Target: Methylated-DNA-[protein]-cysteine S-methyltransferase DNA binding domain-containing protein

Target sequence: MALIQTFNRKDVGKLNKRERIWQAVSRIPRGKVATYGQVARLAGLPGYARYVGYTMKMLPSGSKMPWFRVVNSQGQLSFPKHSEQYRAQQEKLEAEGVVFSEGKFCLQAYQWVID

Starting antibody Fv, numbered sequentially along each chain: VH: QVQLQQSGPRLVRPSQTLSLTCAISGDSVTNDEDGWSWIRQSPSRGLEWLGRTIYINGWHNDYAVSVKSRITVNPDTSRNQFTLQLNSVTPEDTALYYCARSKLPGKGFDIWGQGTLVTVSS VL: QSALTQPASVSGSPGQSITISCTGTSSDIGRYNYVSWYQQHPDKAPKVLLYEVSKRPSGVSSRFSGSKSGNTASLTISGLQAEDQADYHCSSTAGNMTIVFGGGTKLTVL

Predicted complex (target, then binder):
Amino acid sequence: MALIQTFNRKDVGKLNKRERIWQAVSRIPRGKVATYGQVARLAGLPGYARYVGYTMKMLPSGSKMPWFRVVNSQGQLSFPKHSEQYRAQQEKLEAEGVVFSEGKFCLQAYQWVID
Amino acid sequence: QVQLQQSGPRLVRPSQTLSLTCAISGDSVTNDEDGWSWIRQSPSRGLEWLGRTIYINGWHNDYAVSVKSRITVNPDTSRNQFTLQLNSVTPEDTALYYCARSKLPGKGFDIWGQGTLVTVSS
Amino acid sequence: QSALTQPASVSGSPGQSITISCTGTSSDIGRYNYVSWYQQHPDKAPKVLLYEVSKRPSGVSSRFSGSKSGNTASLTISGLQAEDQADYHCSSTAGNMTIVFGGGTKLTVL
């Protein structure tokens, strides 16, 4: 009984919301970024930008998913500026050619243009 | 001050549905910085997280694998509360049940209800 | 059986330091930095001591500290006091955004 219900729930939409978000993030190319709202739309979840942020915080330490390519719509990183996470994200983006000035970068220059 | 007040029956017969309510004061069940969980405690299994509801761009629920087929956590915005429904109970479900708030994500459970001891017995 | 392993009991004398271990797997403690610790006195609800491995909420004594290495998290209580006698529980985020607890450790202050 329980196993049948579990399988039926997992068949709806094939992927759950979290899996769709992570799949969308994995598609962001090297040297490009996407906003939380853009990731939400790619995952088929328009309007879910805050939920995307929540699911990104649940990634394991050392994940190879390009979590660092997800940024806010102001061209800024969402972690506190003095945090290890902020430094790690900035360093990874700089290694891919993103240029920061006064804690910001030009979103128009680096934002992934889809299709 | 955020407080959680539990209510519900203390005796449930096997095969019935256990239903508990957690009323929230000082916070909102729709606060998108908070998660609303049910946790139970028994001598044999210790603390066991059962499930959670959160409101971030709509409602999202997550459940422990062990109870996933039998559990529902329902928010009630109009009464500012959330409920536990656990179907098809057995004596193994006898436990002290807590509701708890967590700050999202992963900041632990900082506010707990008073606890409700539920006995499942004929 | 609990998903995280803690010693069933630990004892110490006032003024000593003690450490309680919490061992999980690469799917929980080894995967996430969302480890929390709780103190529970008899007939009371648990009270959070630490979150995110080592962070203390406001009002929690600096005598409580936490760390993690691999699949094992540790709670250290320095300057042990009589009121520290309680049960201690660890928790971790696990896969699919779930939460798992340890079996609990009874601390006796002698």

All structures and binding outcomes here were predicted by computation, and none came from an assay.

## Round 1: VH P105→E

VH P105, in CDR-H3, rested against target Y54, K57 and M58. The P105→E mutant looked like a step backward in predicted binding. It could not be placed reliably, but glutamate probably suited this largely nonpolar patch less than a rigid proline did. The starting design remained the parent sequence.

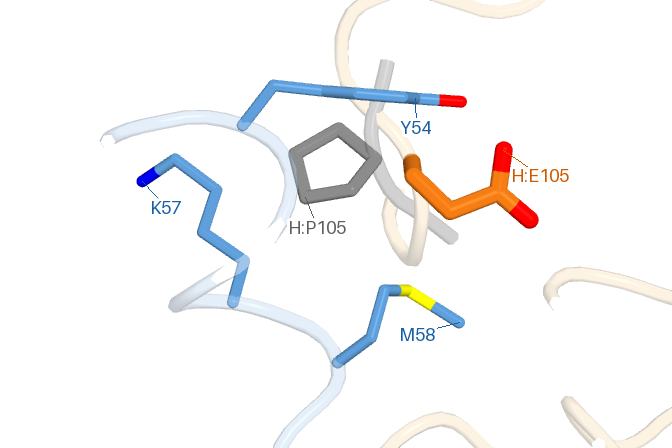
VH P105→E beside target Y54, K57 and M58, with the old side chain gray, the new one orange and target residues blue. Each close-up shows one of several predicted models, with close polar atoms joined by dashes; the text follows the consensus of the predictions, so the two can differ.

## Round 2: VH E33→F/N57→D

VH E33 (CDR-H1) had no steady contact, while VH N57 (CDR-H2) touched target Y48 and hydrogen-bonded to it and to the backbone of G47, R50 and Y51. Following E33→F/N57→D, the modelled complex was more stable, and this became the parent sequence.

VH F33 met target Y54, which VH I54 stopped touching. VH D57 hydrogen-bonded to the backbone of target A49, R50 and Y51 and formed a salt bridge with R50. A carboxylate plausibly suited the exposed amides at the start of this helix, though neither substitution was tested alone.

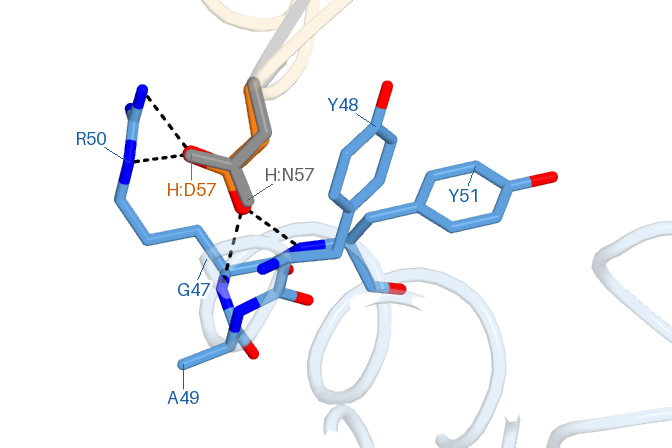
VH N57→D with target G47 through Y51.

## Round 3: VH H60→Q

VH H60 (CDR-H2) lay against target K17, Y48 and Y51. The predicted effect of H60→Q, judged against the parent sequence, was a reduction in binding. Glutamine hydrogen-bonded to K17 and still touched Y51, but left Y48, and VH D57 lost its salt bridge. The flat ring may have fitted the tyrosines better.

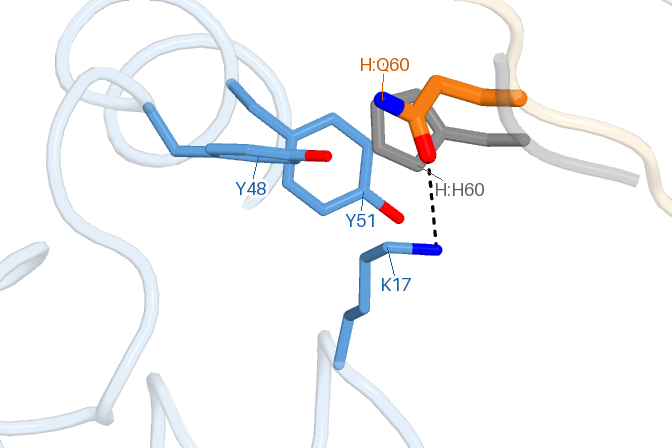
VH H60→Q with target K17, Y48 and Y51.

## Round 4: VH I56→W/G58→R

In CDR-H2, VH I56 nestled against target R50, Y51 and Y54, and VH G58 grazed target Y48. The computed binding outcome for I56→W/G58→R was a large loss relative to the parent sequence. No dependable structure emerged, although two much larger side chains could have crowded the loop.

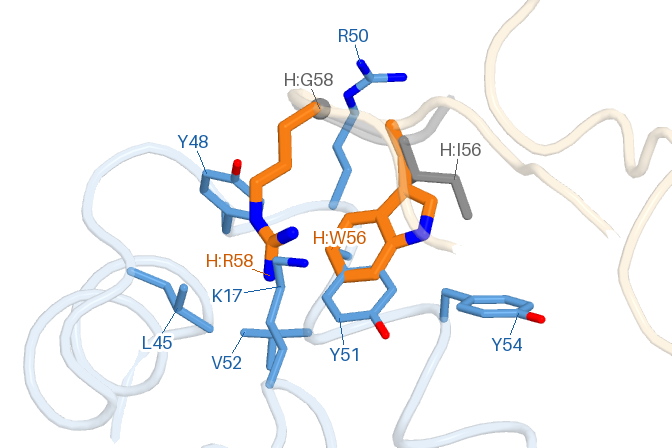
VH I56→W/G58→R overlaid on the parent pose, near target Y48, R50, Y51 and Y54.

## Round 5: VH I56→R/VL Y32→F

VH I56 contacted target R50, Y51 and Y54, while VL Y32 (CDR-L1) covered target M58, L59 and P60. The double mutant looked like a big step backward in the predictions. Its placement was uncertain. Arginine may have been repelled by target R50, but the missing tyrosine hydroxyl could also have mattered.

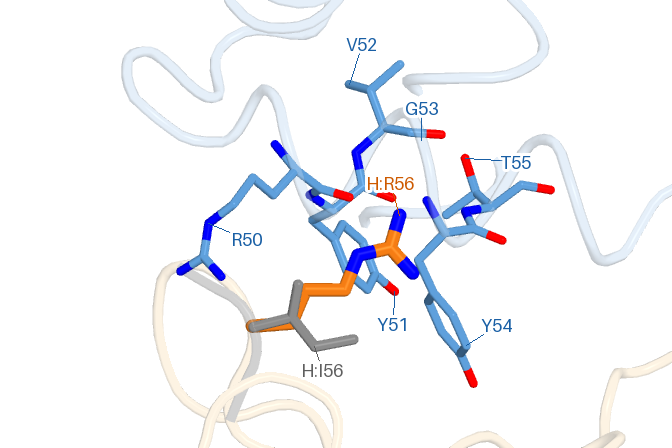
VH I56→R overlaid on the parent pose, near target R50, Y51 and Y54.

## Round 6: VH D57→Y/VL R31→M

VH D57 held the backbone of target A49 to Y51 and paired with R50, while VL R31 (CDR-L1) leaned on target P60. Following these substitutions, the complex was predicted to be far less stable. The new contacts were unresolved, but tyrosine probably could not replace a small, charged group at the helix tip.

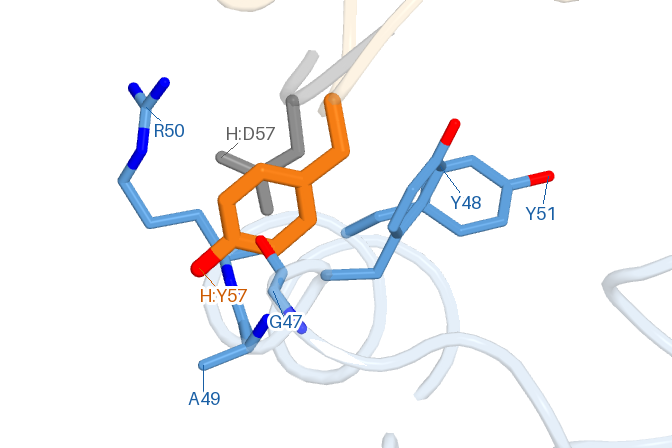
VH D57→Y overlaid on the parent pose, near target G47 through Y51.

## Round 7: VH D57→Y/VL R31→I

Tyrosine again replaced the aspartate beside target R50, this time with isoleucine replacing the arginine on target P60. The computed effect on binding, judged against the parent sequence, was a large reduction. Again no reliable pose emerged. The shared D57→Y was the likelier cause, though both rounds also removed VL R31.

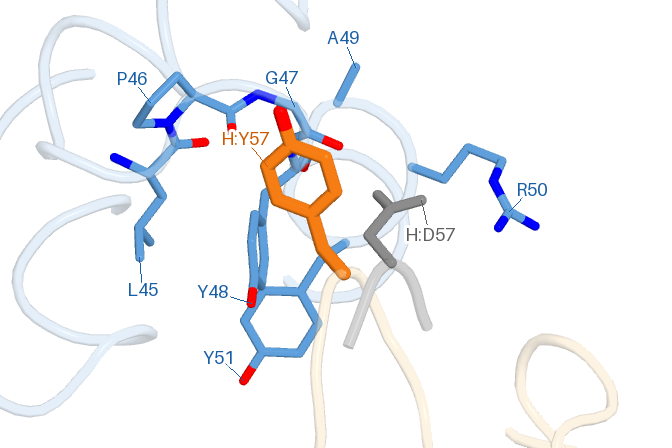
VH D57→Y overlaid on the parent pose, near target L45 through Y51.

## Round 8: VH I56→T/VL M97→E

VH I56 touched target R50, Y51 and Y54, and VL M97 (CDR-L3) touched target R18, Y54, T55 and M58. The predicted binding outcome was a heavy loss against the parent sequence. The variant's position was unclear, but making both side chains polar may have weakened the packing around target Y54.

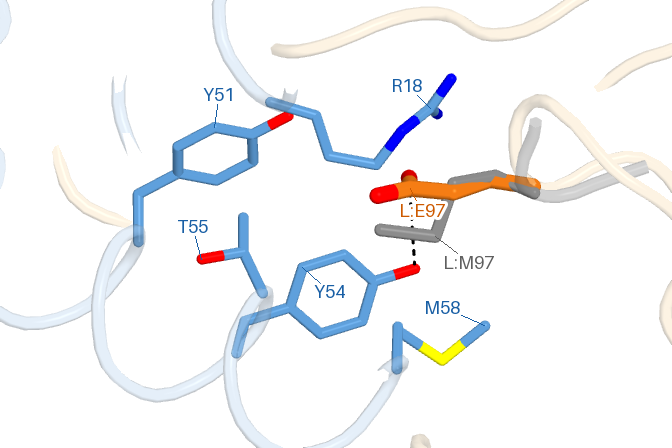
VL M97→E with target R18, Y54, T55 and M58.

## Round 9: VL R31→G

VL R31 contacted only target P60. The R31→G mutant looked like an improvement in predicted binding and became the parent sequence.

VL G31 restored a main-chain hydrogen bond with target S61 that the starting design had made. VL Y32 gained a hydrogen bond to the backbone of target M58, and VH D57 reached target G47. Glycine's flexibility probably let CDR-L1 settle against the target loop.

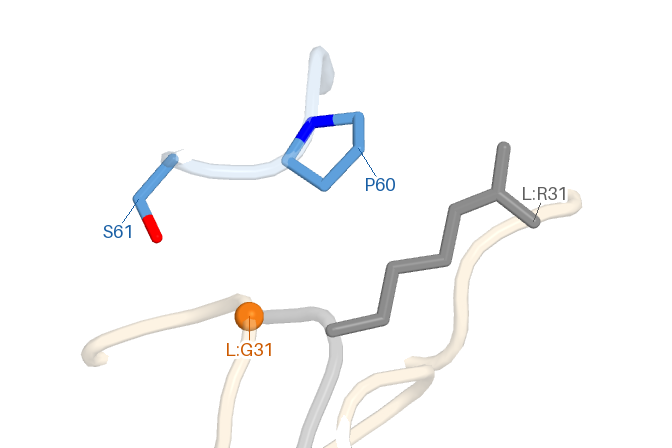
VL R31→G with target P60 and S61.

## Round 10: VH F33→I

VH F33 sat against target Y54. Following F33→I, the modelled complex was less stable. Isoleucine made no lasting contact, and VL Y34 no longer touched target M58. The shorter, branched side chain presumably lacked the ring's reach.

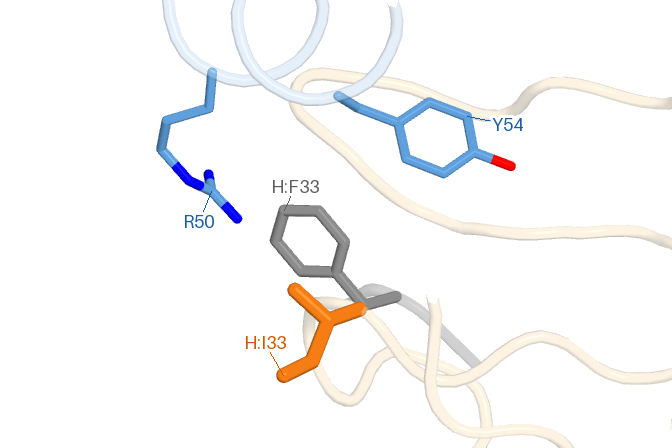
VH F33→I with target R50 and Y54.

## Round 11: VH D57→I/VL Y34→K

VH D57 engaged target G47 through Y51, while VL Y34 (CDR-L1) hydrogen-bonded to the backbone of target K57 and touched M58. The predicted effect on binding was a steep reduction from the parent sequence. No trustworthy pose resulted. Isoleucine's side chain cannot accept hydrogen bonds, and lysine may have been repelled by target K57.

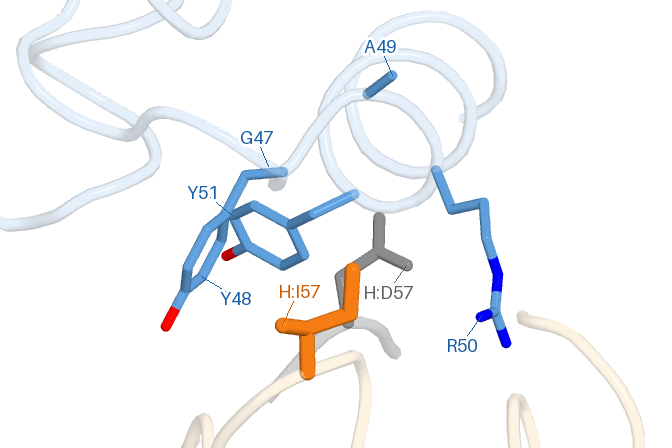
VH D57→I with target G47 through Y51.

## Round 12: VH I54→F/VL M97→D

VH I54 (CDR-H2) had no persistent contact, while VL M97 lay against target R18, Y54, T55 and M58. The computed binding outcome was a gain, and both substitutions entered the parent sequence.

VH F54 packed against target Y51 and Y54. VL D97 still touched target R18 and M58 and added a salt bridge with R18, although VL Y32 lost its contacts with M58. The new ring may have taken over the methionine's packing against target Y54, but the two contributions were not separated.

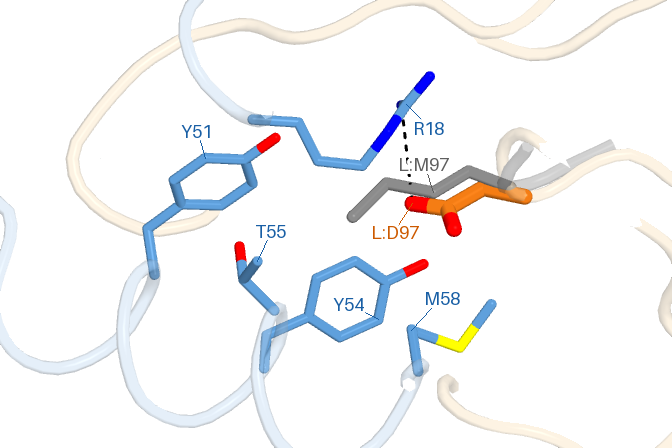
VL M97→D with target R18, Y54 and M58.

## Round 13: VH I56→Y/H60→V

VH I56 touched target R50, Y51 and Y54, while VH H60 touched target K17, Y48 and Y51 and by now hydrogen-bonded to K17. The I56→Y/H60→V mutant looked like a major step backward in modelled binding.

VH Y56 kept the same partners, but VH V60 retained only target Y51, and VL D97 packed less against target R18. That suggested a cost to losing histidine, though tyrosine's bulk may have contributed.

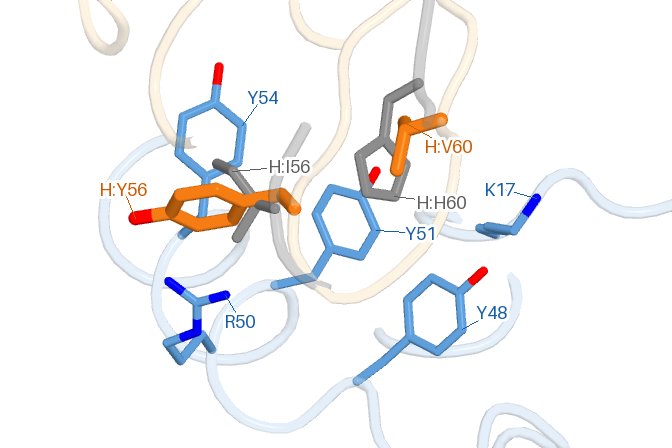
VH I56→Y/H60→V with target K17, Y48, R50, Y51 and Y54.

## Round 14: VH F33→Y/D57→W

VH F33 now only brushed target R50 and Y54, while VH D57 still gripped target G47 through Y51. Following F33→Y/D57→W, the predicted complex was much less stable. Its geometry was uncertain, but losing aspartate's hydrogen bonds and charge seemed more disruptive than adding a hydroxyl.

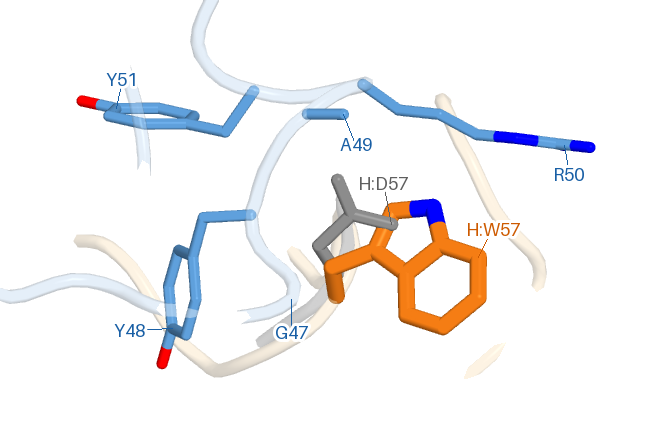
VH D57→W with target G47 through Y51.

## Round 15: VH D32→I/G58→A

VH D32 (CDR-H1) formed a salt bridge with target R50, and VH G58 skimmed target Y48. The computed effect on binding, judged against the parent sequence, was a reduction. Isoleucine packed against R50 and alanine against Y48, but the salt bridge disappeared, as did the hydrogen bond from VH H60 to target K17. The added packing apparently did not compensate.

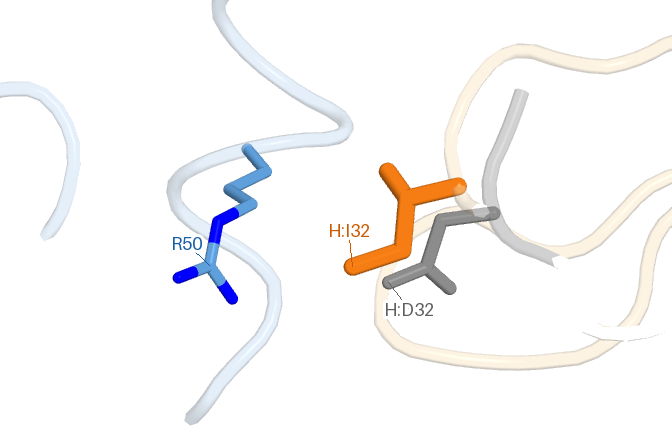
VH D32→I with target R50.

## Round 16: VH I56→D/VL Y34→R

VH I56 rested on target R50, Y51 and Y54, and VL Y34 engaged target K57 and M58. Against the parent sequence, the predicted binding outcome was a large loss. Contacts could not be assigned with confidence, but burying charges at two packing positions was probably costly.

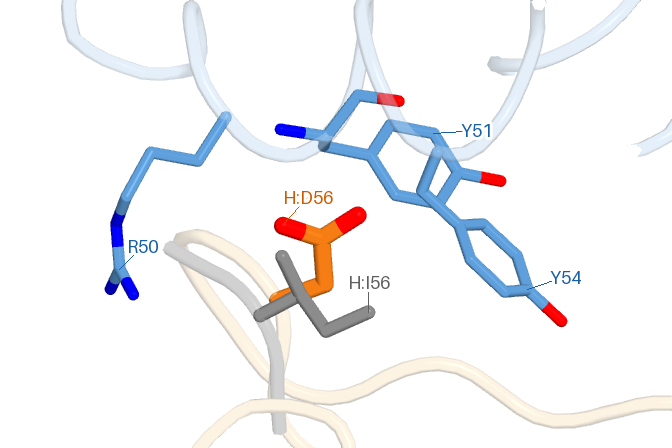
VH I56→D overlaid on the parent pose, near target R50, Y51 and Y54.

## Round 17: VH F33→W/VL Y32→I

VH F33 lightly touched target R50 and Y54, and VL Y32 lay on target P60. This mutant looked like a long step backward in predicted binding. It had no well-defined pose. Tryptophan may have been too large, or isoleucine a poor replacement for a ring against proline.

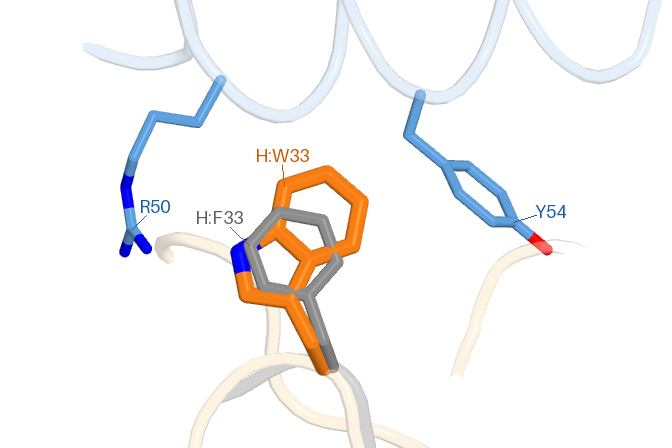
VH F33→W overlaid on the parent pose, near target R50 and Y54.

## What the predictions favored

The best design came from round 12 and carried VH E33→F/I54→F/N57→D and VL R31→G/M97→D. Its predicted binding was far better than the starting design's, and its interface was modelled with confidence.

Final sequence: VH: QVQLQQSGPRLVRPSQTLSLTCAISGDSVTNDFDGWSWIRQSPSRGLEWLGRTFYIDGWHNDYAVSVKSRITVNPDTSRNQFTLQLNSVTPEDTALYYCARSKLPGKGFDIWGQGTLVTVSS VL: QSALTQPASVSGSPGQSITISCTGTSSDIGGYNYVSWYQQHPDKAPKVLLYEVSKRPSGVSSRFSGSKSGNTASLTISGLQAEDQADYHCSSTAGNDTIVFGGGTKLTVL

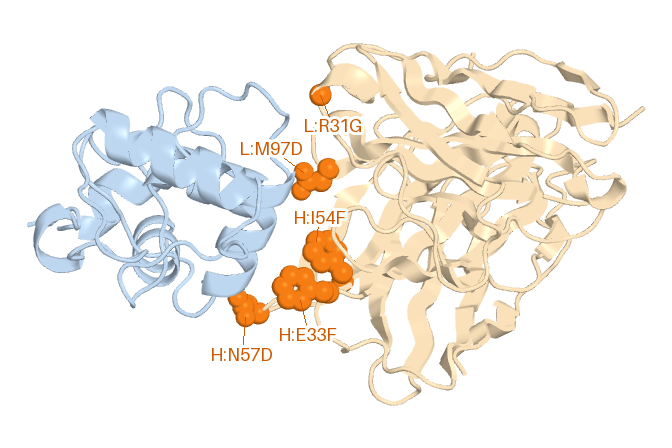
The whole final complex, with the target pale blue, the binder pale orange and side chains that differ from the start as orange spheres.

The predictions favored acidic residues facing the target's arginines: VH D32 and D57 at target R50, and VL D97 and framework VH D62 at target R18. VH D57 also bound the backbone at the start of a helix.

Around target Y51 and Y54, they favored nonpolar and ring-shaped side chains, supplied by VH F54, I56, H60, L104 and P105. Along target K57 to S61, they favored aromatic VL Y32 and Y34, with glycine at VL 31 allowing a backbone hydrogen bond.

VH P105→E, H60→Q and F33→I were each disfavored alone. Every variant that replaced VH I56 or D57, or VL Y32 or Y34, fared far worse, although each carried two substitutions. With that caveat, the predictions argued for keeping both tyrosines, avoiding bulky, polar or charged residues at VH 56, and retaining a small acid at VH 57.